The site on this STAS domain-containing protein from Amycolatopsis poses a problem of mixed chemistry. Small alanines and greasy leucines and valines lie among charged arginines and glutamates, so a binder must cover nonpolar surface without stranding a charge. Here the binder is a nanobody. Every structure and outcome is computed, and however believable the effects on binding seem, none has been measured.

Target: MTEDQWLPLSGSVVETIIQLHVRKEPGATVVSVEGEVDLLTAPRLAAVLTEQADGPAGLLVADLSTVDFFGAAGLEALAQAQRRAVRAGVSFRLVAGPQVRRLLSLLQSEQPLHVYESLAEAIG

Starting nanobody: QVQLQESGGGLVQPGGSLRLSCAASGSISSFLGVGWYRQPPGKQREWVATIFRSGDTMYADSVKGRFAISRDNAKNTVYLQMNDLKPEDTAVYYCNAFLLRDDSWGQGTQVTVSS

Predicted complex (target, then binder):
Amino acid sequence: MTEDQWLPLSGSVVETIIQLHVRKEPGATVVSVEGEVDLLTAPRLAAVLTEQADGPAGLLVADLSTVDFFGAAGLEALAQAQRRAVRAGVSFRLVAGPQVRRLLSLLQSEQPLHVYESLAEAIG
Amino acid sequence: QVQLQESGGGLVQPGGSLRLSCAASGSISSFLGVGWYRQPPGKQREWVATIFRSGDTMYADSVKGRFAISRDNAKNTVYLQMNDLKPEDTAVYYCNAFLLRDDSWGQGTQVTVSS
């Protein structure tokens, strides 16, 4: 296999690499996000979160603490995941570093997302 | 691997409509998502719309309310209905189907919106 998960088209294109890791915890499903969330990669983030929203745990956590870049398309992916989680009766929580938290606070979101500083706080 | 073939592009006046089709050589119901990207002249490829395996849809802000994505699993085809087209919608439109670790891309269809 010469291609990794969610890689952009190979060759000369300047593209962002996103890595998504799903971990099942007692009472929670955690999706950890590394790399960049932009116009090219946001649909992949939304797809994984949407698939996990129906999990038996009742809690879905998107861990964004190690993202390198998070753009406006990422907000739409999180909004889609929240809509799906509400329909499934699953709580949706975020873990975000200072940069992503600052972006979220400056955009004056219509529907606040539940944001935590650490995974332990989001699960606990 | 699944092959994707786009069709339905063309020349249209502003305010007009087009319907793009993406026909797959195999089942599309197994992908996490199928959707559309576009590459305007001299610009980078940008996301347009996605339909997820669940049937949920997601749209870029620039096309919300004007474009509608739909799917026919029996025909292995995804559609993009484009209404109220604007000159800035001019681009090559690409179909994309993705799994966690893999993508399939079509070769693209040209849409030109000219006043």

Numbering is sequential along each chain, with no antibody scheme. Changes are always in the nanobody, and the residues it touches are the target's. Each variant is built on, and compared with, the best design so far: the incumbent.

## Variant 1

Q: In CDR2, R53 forms a salt bridge with target E51, while S54 grazes target T50 and R84. What follows from R to Y at position 53 and S to L at position 54?

A: Predicted binding is sharply reduced, and no reliable pose emerges. Tyrosine cannot replace the positive charge, which may matter, though leucine could also crowd its polar surroundings.

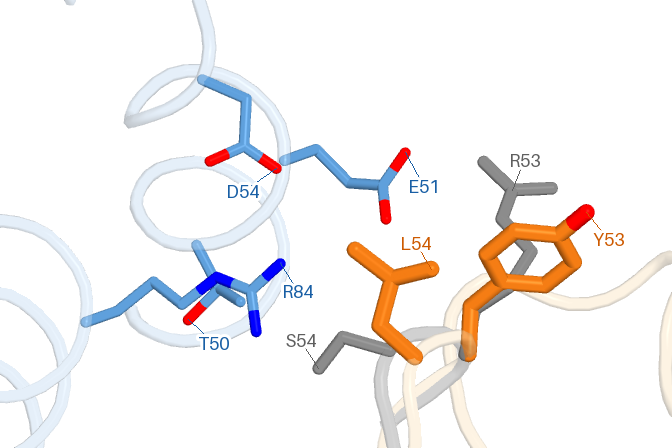
Positions 53 (R to Y) and 54 (S to L) overlaid on the incumbent's pose near target T50, E51 and R84, with old side chains gray, new ones orange and target residues blue. Only one of the repeated predictions is pictured each time, with dashes for its possible hydrogen bonds; only those that persist from model to model count as bonds in the text.

## Variant 2

Q: CDR2's F52 rests against target A46, A47 and Q80, and R53 pairs with E51. How do F to Y at position 52 and R to K at position 53 fare?

A: By the model, this variant is far less likely to bind, and its placement is uncertain. Both changes look mild, but a hydroxyl may suit the alanines poorly, and lysine lacks arginine's broad hydrogen-bonding tip.

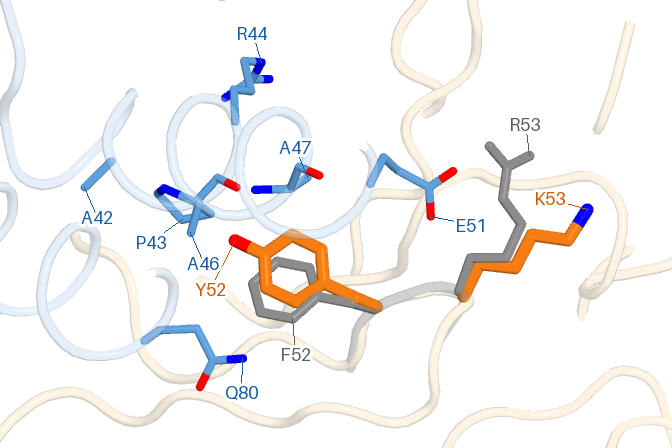
Positions 52 (F to Y) and 53 (R to K) overlaid near target A46, A47 and E51.

## Variant 3

Q: D56 hydrogen-bonds to target Q80 and forms salt bridges with R84 and R87; CDR3's L100 brushes V48. What about D to M at position 56 with L to G at position 100?

A: Predicted binding falls steeply, with no trustworthy pose. Methionine probably leaves the arginines without a partner, and glycine may loosen CDR3.

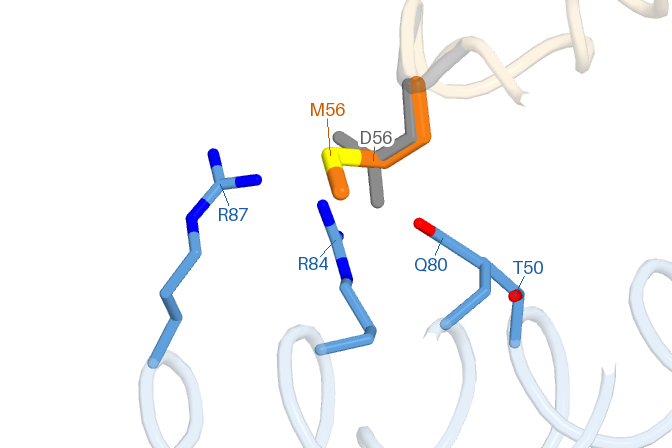
D to M at position 56, overlaid near target Q80, R84 and R87.

## Variant 4

Q: CDR2's T57 grazes target Q80, and CDR3's R101 has no lasting contact. What comes of T to N at position 57 and R to N at position 101?

A: Predicted binding is improved, and this becomes the incumbent. The pose shifts. N57 hydrogen-bonds through its backbone to target Q80, while N101 lies against Q19 and bonds to the L20 backbone. Nanobody L100 now meets target L20 and V22, though D56 loses its bond to Q80. A compact amide plausibly suits the target's strand, but the two changes cannot be credited separately.

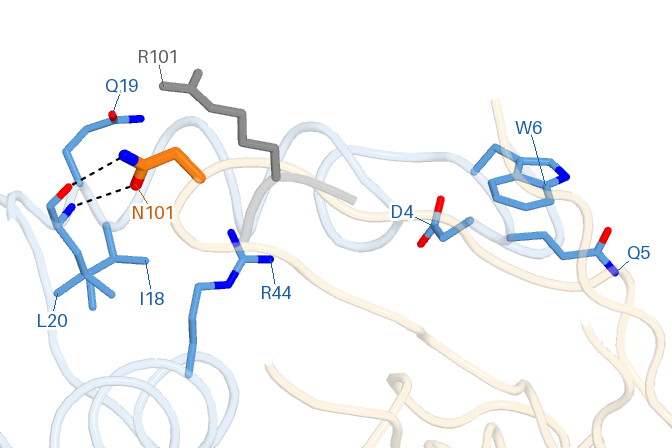
R to N at position 101, with target I18, Q19 and L20.

## Variant 5

Q: In CDR3, F98 covers target R44 and A47, and L99 skims R44. What do F to G at position 98 and L to V at position 99 do?

A: The nanobody is much less likely to bind, by the model. It adopts a different pose, with both new residues only brushing the area around target R87. Removing the ring probably takes away an anchor.

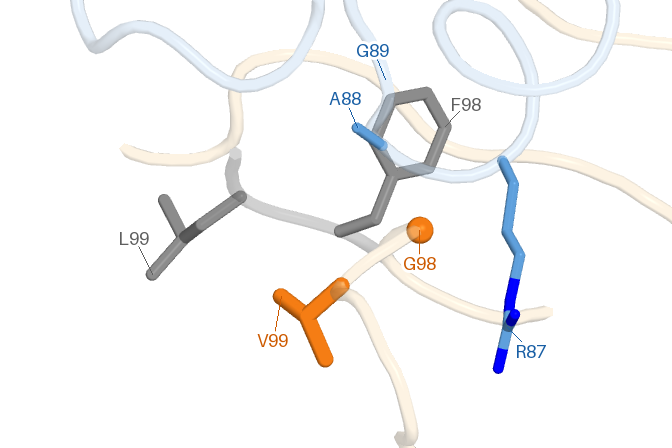
Positions 98 (F to G) and 99 (L to V) near target R87, A88 and G89, with the old binder laid onto the new pose.

## Variant 6

Q: F52 now sits on target A46, A47 and T50, and L99 still skims R44. What happens with F to H at position 52 and L to I at position 99?

A: There is a large drop in predicted binding, and the model finds no dependable pose. Histidine may be too polar for the alanine patch, though isoleucine's branching could also disturb CDR3.

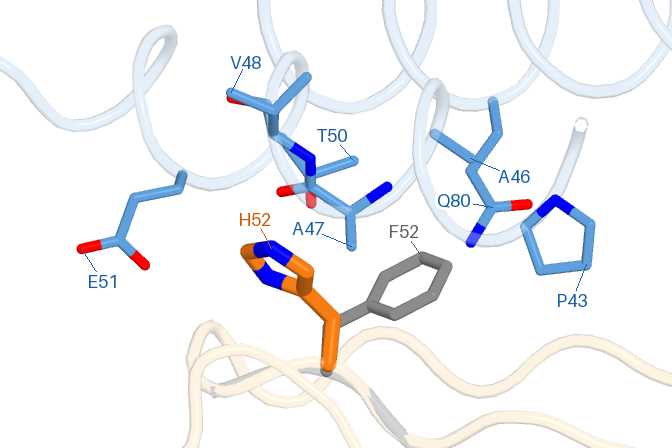
F to H at position 52, overlaid near target A46, A47 and T50.

## Variant 7

Q: N101 contacts target Q19 and the L20 backbone. D103 pairs with target R44 and bonds through its backbone to E15, a nearby like charge. What results from N to Q at position 101 and D to E at position 103?

A: Predicted binding is reduced. Q101 keeps the L20 bond but leaves Q19. E103 keeps the salt bridge, loses the backbone bond and presses against E15. The longer side chains seem to fit less neatly.

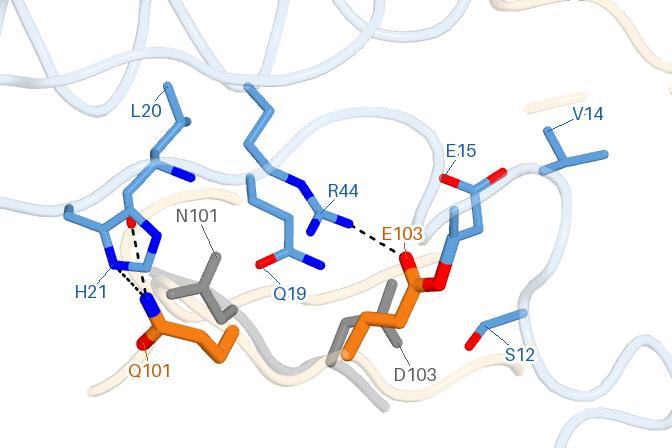
Positions 101 (N to Q) and 103 (D to E), with target E15, Q19, L20 and R44.

## Variant 8

Q: S54 lightly touches target T50, E51, D54 and R84, while CDR3's D102 lies near the like charge of E15. How do S to N at position 54 and D to T at position 102 compare?

A: The model makes this variant more likely to bind, so both changes carry forward. N54 hydrogen-bonds to target T50 and leans on R84, and T102 just brushes R44. Nanobody T50 gains contact with target P43, while D56 loses R87. Asparagine's extra reach and relief of charge repulsion may each help.

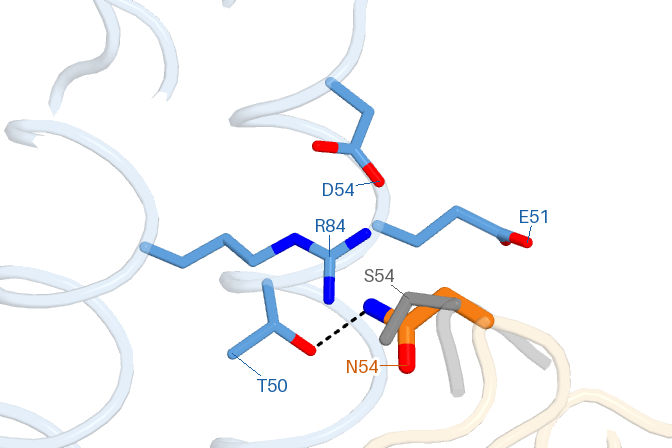
S to N at position 54, with target T50, E51, D54 and R84.

## Variant 9

Q: The nanobody's T50, in CDR2, rests on target P43, and R53 pairs with E51. What is the effect of T to F at position 50 and R to K at position 53?

A: Predicted binding is greatly reduced. F50 still meets target P43, but K53 holds no stable contact, and L100 loses V22. The missing salt bridge is a likely cost, and the ring's bulk may be another.

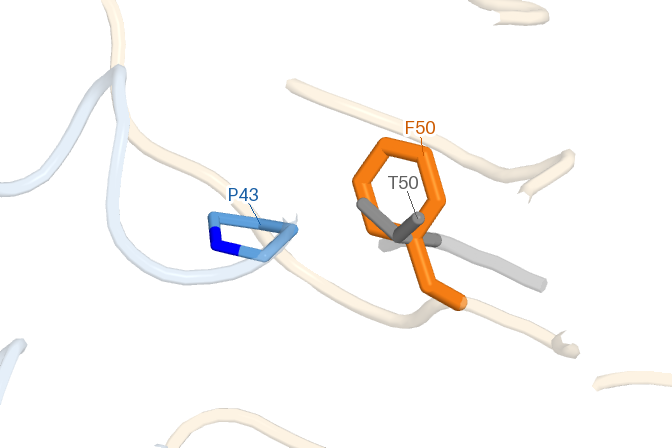
T to F at position 50, with target P43.

## Variant 10

Q: F98 covers target R44 and A47, and L100 nestles against L20, V22 and V48. Where do F to Y at position 98 and L to R at position 100 lead?

A: They leave the nanobody far less likely to bind, by the model. Y98 trades target A47 for P43, and R100 brings a charge to leucine's greasy neighbors, probably a poor match. The pose shifts, and nanobody N54 and N57 lose their hydrogen bonds.

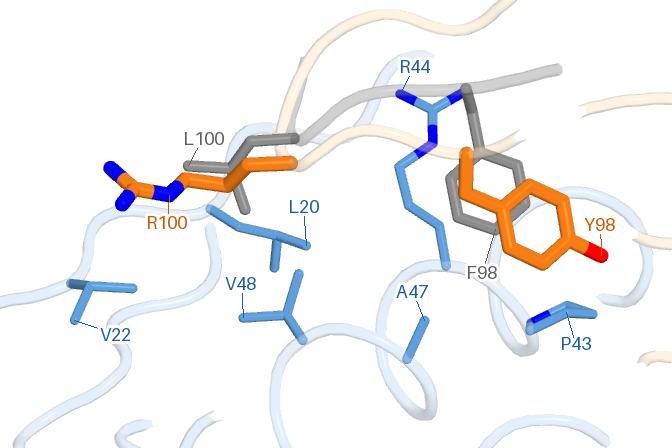
Positions 98 (F to Y) and 100 (L to R), with target L20, V22, P43, R44 and V48.

## Variant 11

Q: CDR1's L32 lies against target A47, V48 and E51, and T102 brushes R44. What about L to R at position 32 and T to Q at position 102?

A: A steep loss of predicted binding follows, without a convincing pose. Arginine might seem a partner for target E51, but it probably sits badly on A47 and V48. Glutamine's part is unknown.

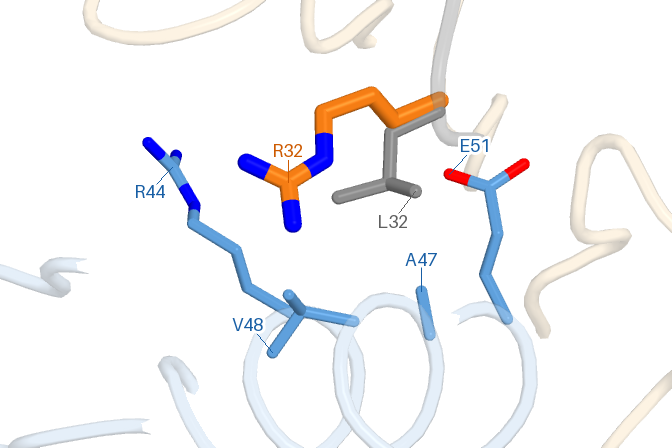
L to R at position 32, overlaid near target A47, V48 and E51.

## Variant 12

Q: N57 bonds through its backbone to target Q80, and N101 engages Q19 and L20. What follows N to T at position 57 and N to G at position 101?

A: Predicted binding is much reduced. T57 merely grazes target Q80, G101 gives up the strand, and L100 loses V22. A new backbone bond from T102 to target E15 apparently cannot compensate.

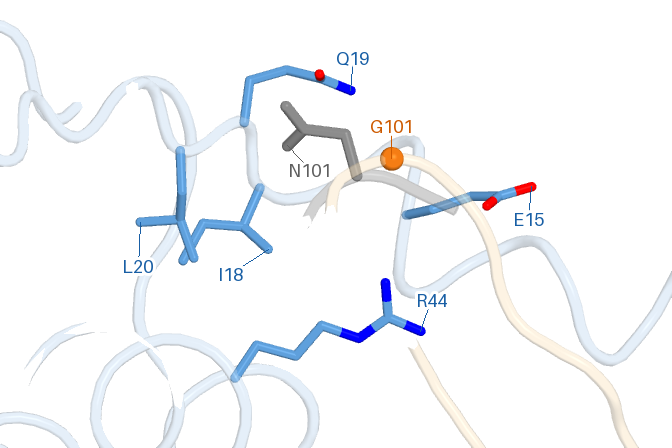
N to G at position 101, with target E15, Q19 and L20.

## Variant 13

Q: N54 bonds to target T50 and leans on R84, which also forms a salt bridge with D56. How do N to S at position 54 and D to S at position 56 fare?

A: By the model, binding becomes far less likely. Both serines make only glancing contact, probably being too short, and neither offers target R84 a negative charge.

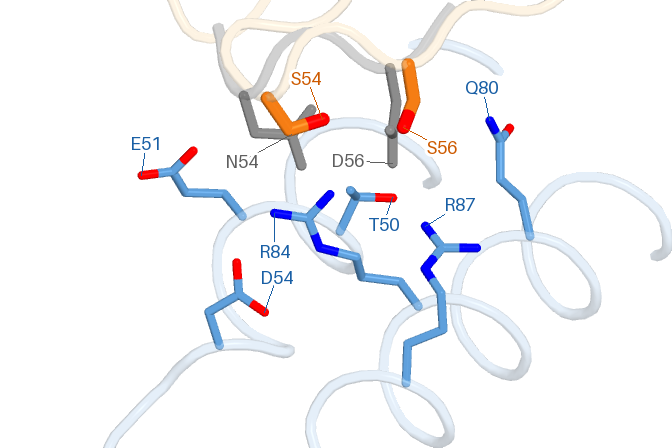
Positions 54 (N to S) and 56 (D to S), with target T50, Q80 and R84.

## Variant 14

Q: Nanobody T50 rests on target P43, and L99 skims R44. What comes of T to S at position 50 and L to N at position 99?

A: Predicted binding is improved, making this the new incumbent. S50 hardly touches target P43, but F52 now reaches it, and the backbones of N99 and L100 both hydrogen-bond to R44. The pair may let the loops settle more closely.

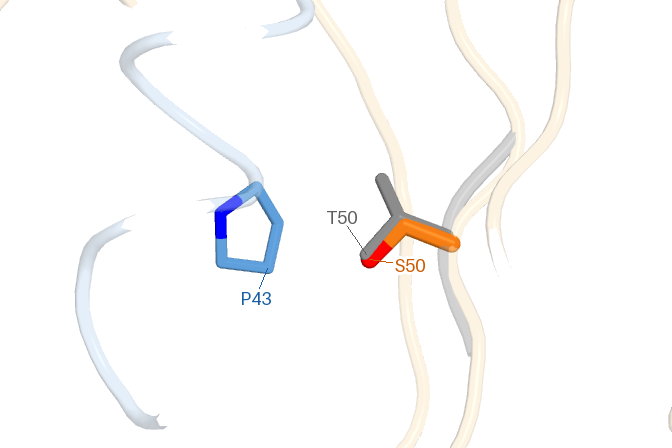
T to S at position 50, with target P43.

## Variant 15

Q: D56 pairs with target R84, and N101 contacts Q19 and the L20 backbone. What do D to E at position 56 and N to E at position 101 do?

A: The modelled chance of binding drops sharply, and no pose is credible. E56 keeps the charge but may overreach, while E101 lacks the amide that could donate a hydrogen bond to the strand.

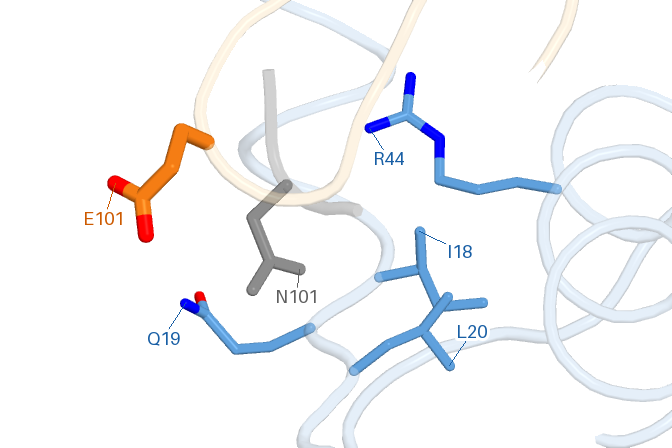
N to E at position 101, overlaid near target Q19, L20 and R44.

## Variant 16

Q: S50 hardly touches target P43, and N57's backbone bonds to Q80. What happens with S to Y at position 50 and N to S at position 57?

A: This variant is less likely to bind, by the model. Yet Y50 covers target P43 and R44 and hydrogen-bonds to R44, and S57 keeps the Q80 bond. The ring may displace its neighbors: F52 loses target P43, and L32 loses A47 and V48.

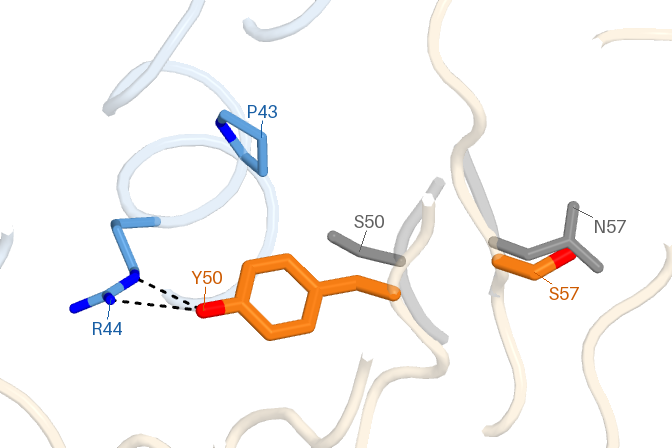
Positions 50 (S to Y) and 57 (N to S), with target P43 and R44.

## Variant 17

Q: F52 spans target P43, A46 and A47, and F98 covers R44 and A47. What results from F to L at position 52 and F to Y at position 98?

A: Predicted binding is heavily reduced. Y98 keeps its contacts, but L52 holds only target A47, and N54 and N57 lose their hydrogen bonds. Leucine probably covers too little, although tyrosine at 98 also featured in an earlier large loss.

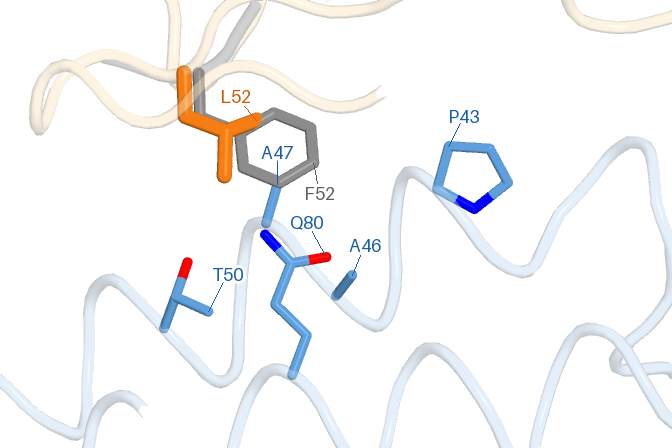
F to L at position 52, with target P43, A46 and A47.

## The best design and what the target wants

Variant 14 is the best overall, carrying S50, N54, N57, N99, N101 and T102. Its interface is confidently modelled, and its predicted binding is far better than at the start.

Final nanobody: QVQLQESGGGLVQPGGSLRLSCAASGSISSFLGVGWYRQPPGKQREWVASIFRNGDNMYADSVKGRFAISRDNAKNTVYLQMNDLKPEDTAVYYCNAFNLNTDSWGQGTQVTVSS

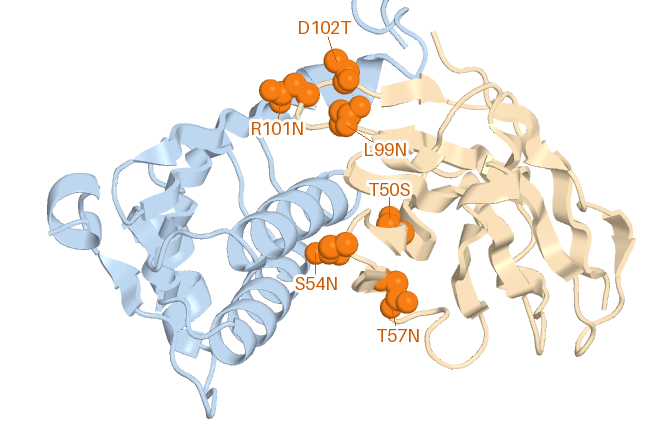
The final complex, with the target pale blue, the nanobody pale orange and side chains that differ from the start as orange spheres.

Because changes came in pairs, single-position preferences are inferences. The predictions favor a nonpolar center: nanobody F52 and F98 over the target helix bearing P43, R44, A46 and A47, with L32 on A47 and V48, and L100 on L20, V22 and V48. Framework Y37 and W47, never varied, meet target L40 and P43.

Around that center, they favor matched charges: nanobody R53 with target E51, D56 with R84, and D103 with R44. Asparagine suits position 54, beside target T50, and position 101, beside the L20 backbone. It also serves at 57 and 99, where the backbone does the bonding. Position 50 appears best small, and 102 neutral.

The predictions discourage charges at 32 or 100, replacing either phenylalanine, and large rings at 50. Even mild-looking swaps, such as lysine at 53 or glutamate at 56 or 103, appear only in variants with reduced predicted binding.